Walking a minibinder across the surface of a YjbF family lipoprotein

The target is a YjbF family lipoprotein from a Betaproteobacteria bacterium, and the sequence shown here may be only one domain of it. The binder is a minibinder, a small designed protein of 88 residues. Every structure and every binding effect described below was computed; nothing was measured in a laboratory, so whether any of these designs really binds is unknown.

Target sequence: MLSSRVLAAVLCCAPLAAPDAACGAQLSDAEIGEICAQAEDAAHCGRLVEGAQLKRLPNLARREGNALMISLFPSGVATFTDSDDPVDGRSYSLWDYLDGINAVLVYATAGDKASFTLLTRSNNRRYELPTEPQLSPDRQRLATVDVCQTQCSKEIAIWRITPESLRKELVWNASGWADATAKWKDPETLAIEYSVDGATAAATVERKLSDPSWKRVQ

Starting design: MKNYHFGKVSILMAKRVHRLAVEKGLVKPEQEEDFIKLVQFIAENGDDDDDVEYNSNSNLEVNSELISSIRKILKYFYDKGLLPRRRQ

Here is the predicted structure of the unmutated complex.
């Protein structure tokens, strides 16, 4: 009964929409959180999310043991291979597909430390990101927020996307902040919510990319 | 299954937990203030559901199911690298 209803995914797999057309809707943050509620650790969370994403995106990637193989566009494969080193082991899992820029987000864990690798499928380039990026509404930029109490860079970064590269364009130093989250209000404005250490309330600020408080990176 | 130790969490992290809990239908948007206090209490008291005893005169109904859900959300944010890391 449920399998026949789930096969409504046939409606989602229209072959002319894209070479790697998705079967099913994008997973929400709440859905990913529910999936990871079953996980024993970060690497397990990544592998559970990968399983859900592979069902949704059957032509994007495949898993062969410790190797995650990502299909490149229009052809070829990029491979991410786990390391079993008991001290420096690494796990790579398919986390998301950023349809608007044809890029795959790979979740990388080393013990309890998490990071993300963005793979642009059209040219097989890999970019290391400290946190999960947020794509701007005009698809020209990514925002990353690496702000936490300790062991974070205290950095909010804007990355410029071009056909050839992803490069850090703007940096804002969040020194003194204990936490932050951001959303794109529009293509040129980042809405930031934050708290300082010991605060009893969060604060908000909007920052236009033209604001001179951003440090411009070459 | 690993034991997670969250420690002190920021007021903003607690608000983020509340937002996700509202999206999942676990609490109401207007219960934010009471919910924040609960999240901070849970984070500071470890991940053992059996040992948590919350004394509050809040309008928020606190039971083991809600506490477990809060810990799962905190665990998710920890696994994404949004909470401070500790070597285990």
């Amino acid at each position: 009964m449920l399998s026949s209803r789930v096969l409504a995914a046939v409606l989602c797999c229209a072959p002319l929409a894209a070479p790697d057309a998705a079967c099913g809707a994008q997973l929400s943050d709440a859905e990913i959180g529910e999936i990871c509620a079953q996980a024993e650790d970060a690497a397990h969370c990544g592998r559970l999310v990968e399983g859900a994403q592979l069902k949704r995106l059957p032509n994007l990637a495949r898993r062969e043991g410790n190797a995650l193989m990502i299909s490149l566009f229009p052809s070829g494969v990029a491979t991410f291979t786990d390391s079993d080193d008991p001290v420096d082991g690494r796990s790579y899992s398919l986390w998301d597909y950023l349809d608007g820029i044809n890029a795959v987000l790979v979740y990388a864990t080393a013990g309890d430390k998490a990071s993300f690798t963005l793979l642009t499928r059209s040219n097989n380039r890999r970019y290391e990101l400290p946190t999960e990026p947020q794509l701007s509404p005009d698809r020209q930029r990514l925002a990353t927020v690496d702000v936490c109490q300790t062991q974070c860079s205290k950095e909010i970064a804007i990355w410029r996307i071009t056909p050839e590269s992803l490069r850090k364009e703007l940096v804002w130093n969040a020194s003194g902040w204990a936490d932050a989250t951001a959303k794109w209000k529009d293509p040129e404005t980042l809405a930031i919510e934050y708290s300082v250490d010991g605060a009893t309330a969060a604060a908000t600020v909007e920052r236009k990319l033209s604001d001179p408080s951003w440090k411009r990176v070459q | 299954m690993k034991n997670y130790h969250f420690g002190k969490v920021s007021i903003l992290m607690a608000k983020r937990v509340h937002r996700l809990a509202v999206e999942k239908g676990l609490v109401k948007p207007e219960q934010e203030e009471d919910f924040i206090k609960l999240v901070q209490f849970i984070a500071e008291n470890g991940d053992d559901d059996d040992d948590v005893e919350y004394n509050s005169n809040s309008n928020l109904e606190v039971n083991s199911e809600l506490i477990s859900s809060i810990r799962k959300i905190l665990k998710y944010f920890y696994d994404k690298g949004l909470l401070p890391r500790r070597r285990q």

The site on the target combines pieces of helix, strand and loop. One side is built around a helical stretch with D29, A30, I32, G33, E34, C36 and A37, followed by the loop residues A39, E40 and D41 and then A42 and C45. The other side includes D179, A180, T181, E193 and Y194 on strands, with A199 to A202 in a nearby loop. Small nonpolar residues and acids therefore sit close together, with W95 and Y107 adding aromatic surface.

The starting design met this site mainly with two of its helices. On helix 1, the binder's L12 packed against D179, A180, E193 and Y194, R16 formed a salt bridge with D179, R19 formed one with E193, and L20 rested on A30. On helix 3, K75 hydrogen-bonded to the target backbone at C36 and A39, Y76 packed on I32, G33 and C36 and hydrogen-bonded to D29, and K80 formed salt bridges with D29 and E132. This design was the first parent, the reference for each variant until a better one replaced it.

The first variant carried K2F + K75F, one swap in the loop at the start of the binder and one on helix 3. If I had to sum up the pair in a word, it'd be worse, and by a large margin in the predictions. K2 had made only slight contact with the target's E40 and D41, and F2 made no lasting contact. K75 lost its hydrogen bonds to the backbone of C36 and A39, and F75 merely grazed that stretch. A likely reason is that phenylalanine's side chain cannot form the hydrogen bonds that lysine's can, though the two swaps were not separated. The parent stayed as it was.

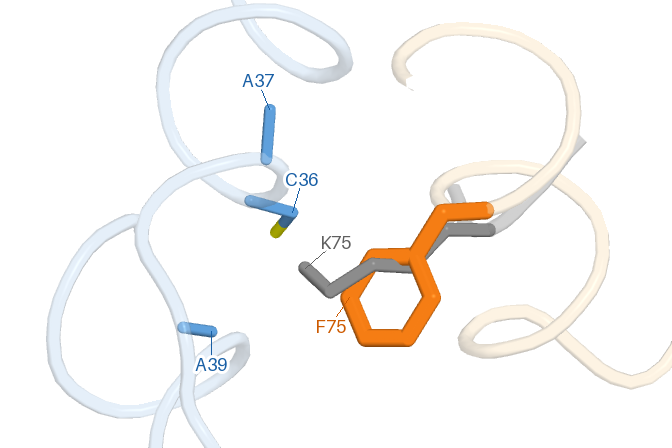
K75F beside the target's C36, A37 and A39, with the old side chain in gray, the new one in orange and the target's residues in blue. In every panel, a dashed line is a polar contact in that particular model; the text goes by what most predictions agree on, which may be fewer bonds.

The next variant carried K75F + Y76F, neighbors on helix 3. With both in place, predicted binding fell sharply. F75 lay against the target's E40 and D41 instead of hydrogen-bonding to the backbone of C36 and A39. F76 still packed on I32, G33 and C36, and reached C45 as well, but the hydrogen bond from Y76 to D29 was gone. The ring at 76 survived, so the lost polar contacts are the more plausible cause, although the pair cannot show which loss mattered more. The parent was again unchanged.

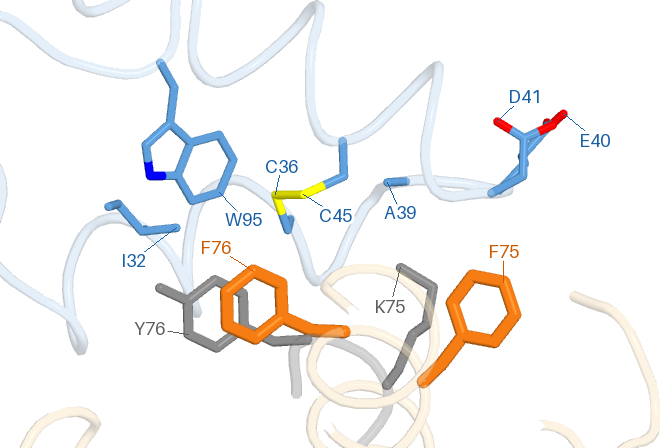
K75F and Y76F near the target's I32, C36, E40, D41 and C45.

Then came a single swap on helix 1, K24M. With K24M in place, binding to the target was predicted to be stronger than for the parent. K24 had sat loosely near A30 and E34, whereas M24 packed on A30, G33 and E34. Methionine's nonpolar side chain plausibly suits the small residues A30 and G33 better than a charged lysine does. The gain came despite losses elsewhere in the model, where Y76 and K80 both gave up their contacts with D29. K24M was carried forward, and this design became the new parent.

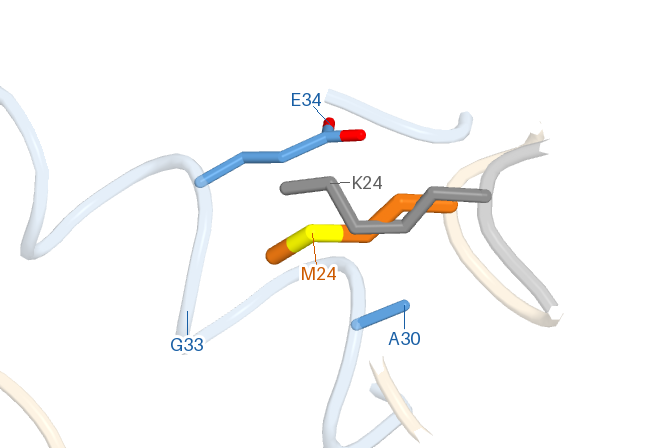
K24M against the target's A30, G33 and E34.

One position earlier on helix 1, the next variant swapped E23H. If I had to sum up E23H in a word, it'd be neutral, as far as the predictions go. E23 had packed on the target's A30. H23 kept that contact and added packing and a hydrogen bond to E34. Meanwhile M24 moved off A30 and onto A37, and L12 lost its contact with A202. The new contact with E34 may simply have been offset by these shifts. The parent, with E23, was kept.

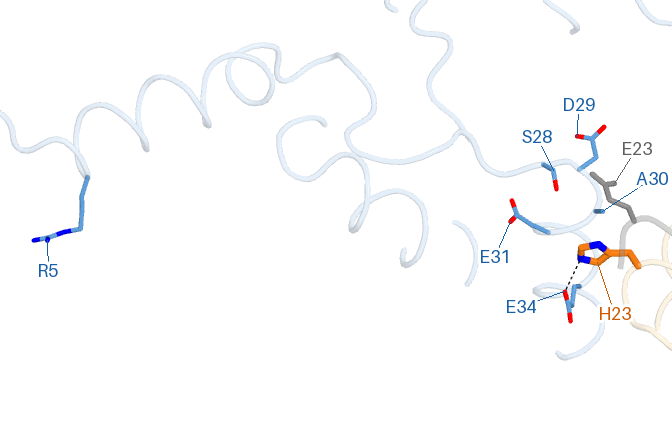
E23H near the target's A30 and E34, with D29 and E31 close by.

On helix 3, the next variant swapped Y76K. With Y76K in place, predicted binding fell a long way. In the parent, Y76 packed on the target's I32, G33 and C36. For K76 the modelling gave no placement that could be trusted, so its new contacts cannot be described. The likeliest explanation is the loss of the aromatic ring, since lysine's slender, charged side chain is a poor replacement on a nonpolar patch. The parent kept its tyrosine.

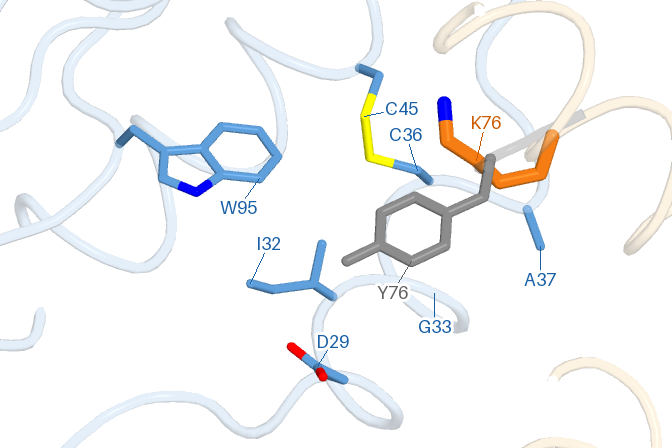
Y76K near the target's D29, I32, G33 and C36.

The next variant carried L20A + K72Q, one swap on each of the two contacting helices. With both in place, binding to the target was predicted to be far weaker than for the parent. L20 had packed on the target's D29 and A30, and K72 on A37. Neither new side chain could be placed reliably, so no replacement contacts can be named. Alanine is much smaller than leucine and would probably fill less of the space beside A30, but the two swaps were made together and neither can be blamed alone. The parent did not change.

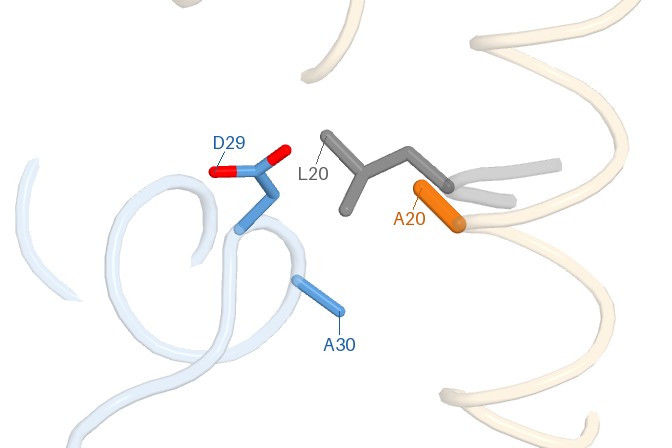
L20A beside the target's D29 and A30.

Another pair followed, R19N on helix 1 and D79K on helix 3. If I had to sum up R19N + D79K in a word, it'd be worse, according to the predictions. R19 had formed a salt bridge with the target's E193, and N19 held no lasting contact. K79 made more contacts than D79 had: it packed on D41, A42 and C45, hydrogen-bonded to the backbone of C36 and A39, and kept the hydrogen bond between its own backbone and Y107. The lost charge pairing at R19 could account for the drop, even though K15 formed a salt bridge with E193 in its place. The pair leaves that unsettled, and the parent remained.

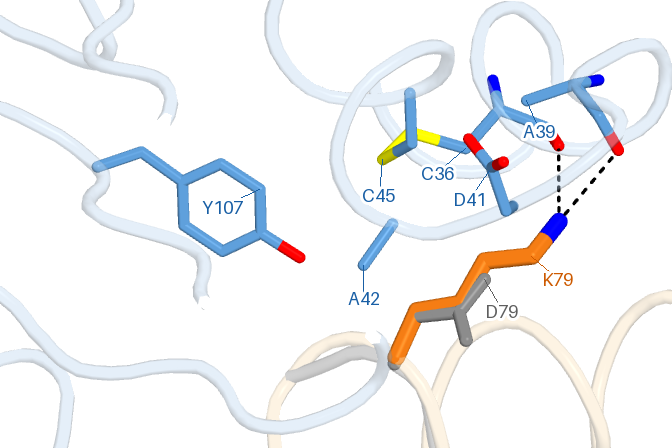
D79K among the target's C36, A39, D41, A42, C45 and Y107.

Position 79 changed again in the next variant, K75R + D79I. With both in place, predicted binding stayed level. R75 kept the hydrogen bond to the target's backbone at A39 and added one at E40. I79 packed on A42, as D79 had, and also on C45, while the backbone hydrogen bond to Y107 held. Arginine keeps lysine's positive charge and its ability to hydrogen-bond, which may be why position 75 took the swap without visible harm. The parent was not replaced.

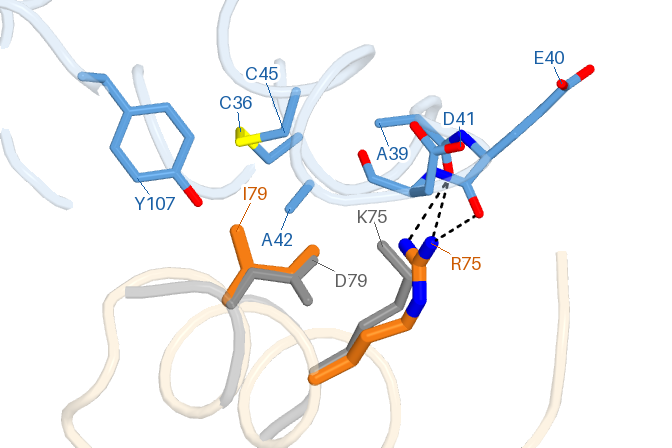
K75R and D79I near the target's A39, E40, A42, C45 and Y107.

Back on helix 1, the next variant made the single swap R16Y. With R16Y in place, binding to the target was predicted to be far weaker than for the parent. R16 had formed a salt bridge with the target's D179, hydrogen-bonded to the backbone of A180 and packed on T181. Y16 had no dependable placement in the model. Tyrosine is uncharged and cannot pair with D179 as arginine did, which is the simplest reason for the drop. R16 stayed in the parent.

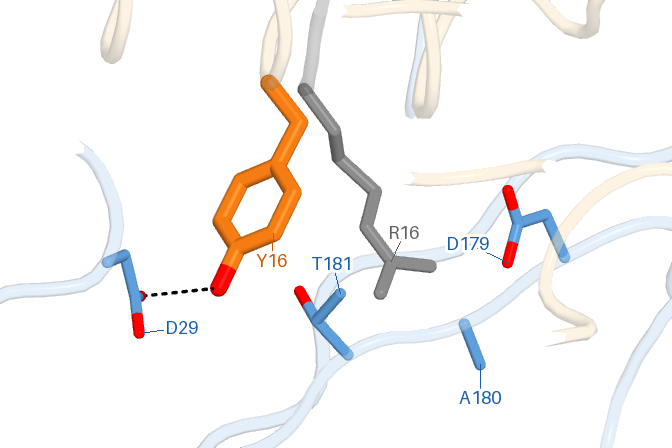
R16Y near the target's D179, A180 and T181.

A milder swap on the same helix came next, L12V. If I had to sum up L12V in a word, it'd be neutral, at least in the predictions. L12 had packed on the target's D179, A180, E193, Y194 and A202. V12 kept all of these but A202 and picked up S195. The salt bridge between R16 and D179 was missing from this model, while S10 and K15 gained contacts. Valine is smaller than leucine but equally nonpolar, so it probably preserved most of the packing. The parent kept leucine.

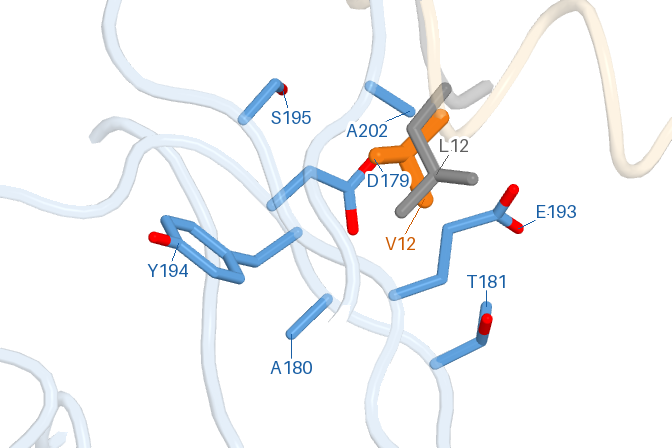
L12V against the target's D179, A180, E193, Y194 and S195.

The following variant carried K72N + D79F, both on helix 3. With the two in place, binding was predicted to rise. N72 packed on the target's A37, just as K72 had. F79 packed on D41, A42 and C45, where D79 had reached only A42, and the backbone hydrogen bond to Y107 remained. Y76 also regained its hydrogen bond to D29. A large aromatic side chain probably covers A42 and C45 better than a short, charged aspartate, but with two swaps made at once the gain cannot be assigned to F79 alone. Both were carried forward, giving a new parent with M24, N72 and F79.

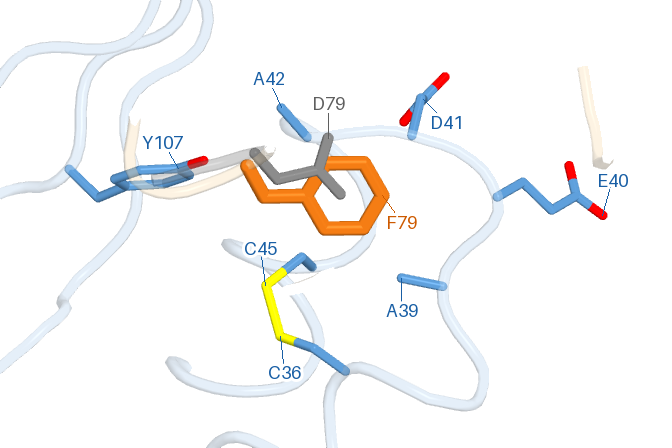
D79F near the target's D41, A42, C45 and Y107.

Next came I11V + I67V, one swap on each contacting helix. With both in place, binding to the target was predicted to be about the same as for the parent. V11 packed on the target's T200 and A201 exactly as I11 had, and position 67 had no lasting contact with the target before or after. Isoleucine and valine differ little in size and are both nonpolar, so a level result is unsurprising. The parent stood.

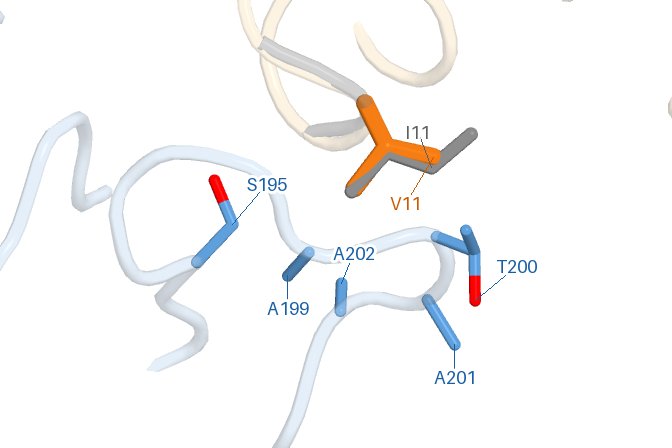
I11V beside the target's T200 and A201.

On helix 1, the next variant swapped K15N. If I had to sum up K15N in a word, it'd be neutral, again only as a prediction. K15 had packed on the target's A202, and the shorter N15 hardly reached it. R16 lost its hydrogen bond to the backbone of A180, and K75 lost one to the backbone of A37. The level result suggests that K15's contact with A202 contributed little. The parent kept its lysine.

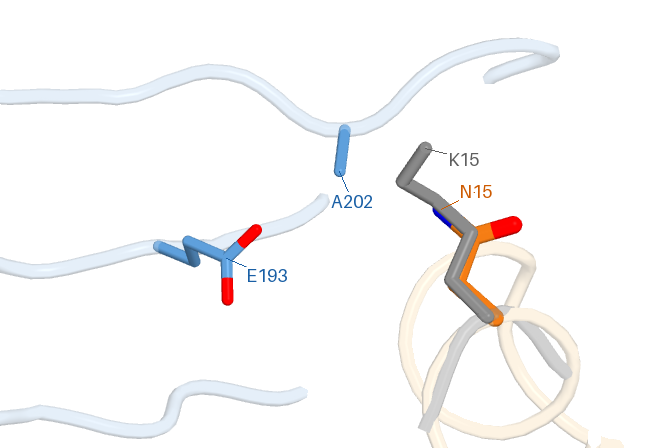
K15N near the target's E193 and A202.

Another pair followed, I11V + S58P, the second in a loop. With both in place, predicted binding stayed level. V11 held the packing on the target's T200 and A201, and position 58 touched nothing on the target with either residue. S10 gained a hydrogen bond to S195, with no visible benefit overall. The parent was unchanged.

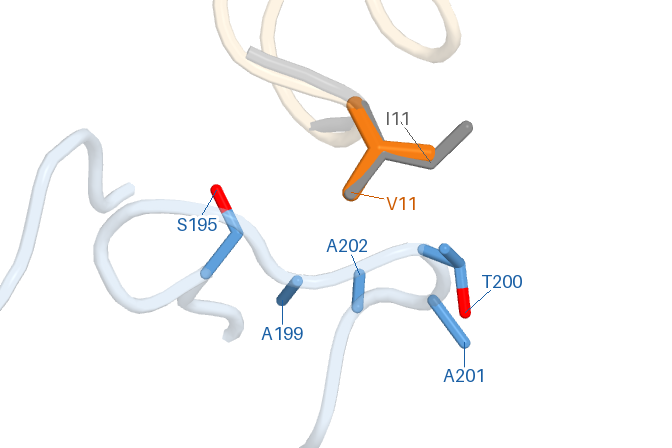
I11V, from the variant with S58P, beside the target's T200 and A201.

The next variant made I11V alone. With I11V in place, binding to the target was predicted to be about the same as for the parent. The packing on T200 and A201 was again preserved, while the binder's R85 shifted from the target's D112 to K113. Without a partner to confuse matters, the small trim at position 11 appeared to be tolerated. The parent kept isoleucine.

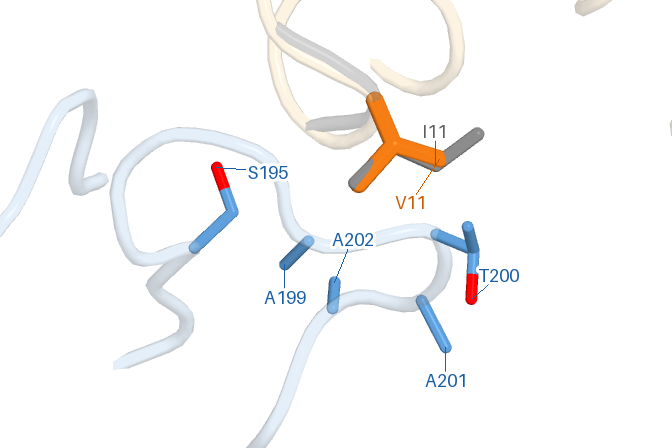
I11V, made alone, beside the target's T200 and A201.

The next variant carried I11V + S56G, the second in a loop. If I had to sum up the pair in a word, it'd be neutral, by the same kind of prediction. V11 repeated its usual contacts, and position 56 met no target residue before or after. R85 lost its packing on D112, which did not noticeably change the result. The parent was kept.

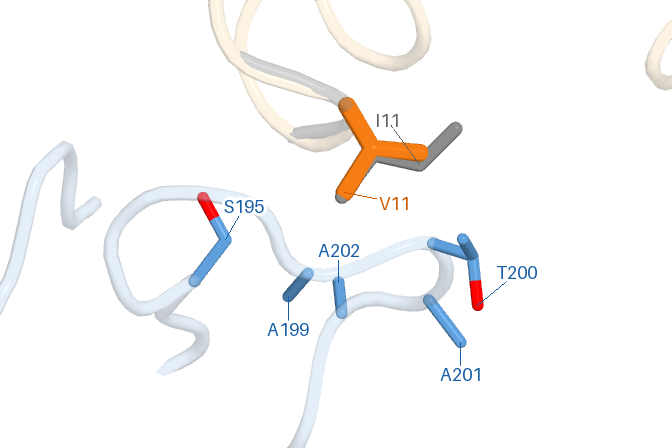
I11V, from the variant with S56G, beside the target's T200 and A201.

The best design overall was therefore the parent carrying K24M, K72N and D79F, which was predicted to bind better than the starting design and whose modelled interface was confident.

Final design: MKNYHFGKVSILMAKRVHRLAVEMGLVKPEQEEDFIKLVQFIAENGDDDDDVEYNSNSNLEVNSELISSIRNILKYFYFKGLLPRRRQ

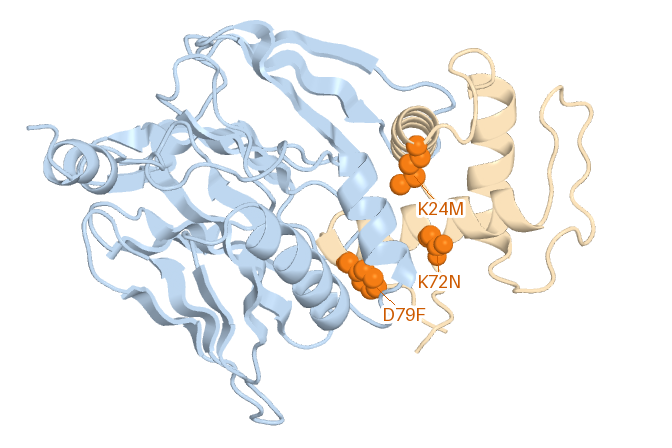
The whole final complex, with the target in pale blue, the binder in pale orange and the side chains of K24M, K72N and D79F as orange spheres.

Taken together, the predictions favor a binder that pairs charge with the target's acids and lays nonpolar side chains on the small residues between them. The clearest evidence comes from swaps made alone. Position 16 wants an arginine facing D179, and an uncharged tyrosine there is best avoided. Position 76 wants an aromatic ring over I32, G33 and C36, and lysine is a poor substitute; tyrosine can also hydrogen-bond to D29. Position 24 favors a nonpolar methionine against A30 and G33.

Other lessons carry more doubt because the swaps came in pairs. Position 75 seems to want a long, positively charged side chain that can hydrogen-bond to the backbone around C36 to E40: arginine was tolerated, while both variants with phenylalanine fell far behind. Position 79 seems to favor a large aromatic side chain over A42 and C45, with isoleucine no better than the original aspartate and lysine found only in a weaker variant. Keeping a leucine at 20 and an arginine at 19, opposite E193, looks prudent. Positions 11, 12, 15 and 23 were more forgiving, so modest changes there are predicted to matter little.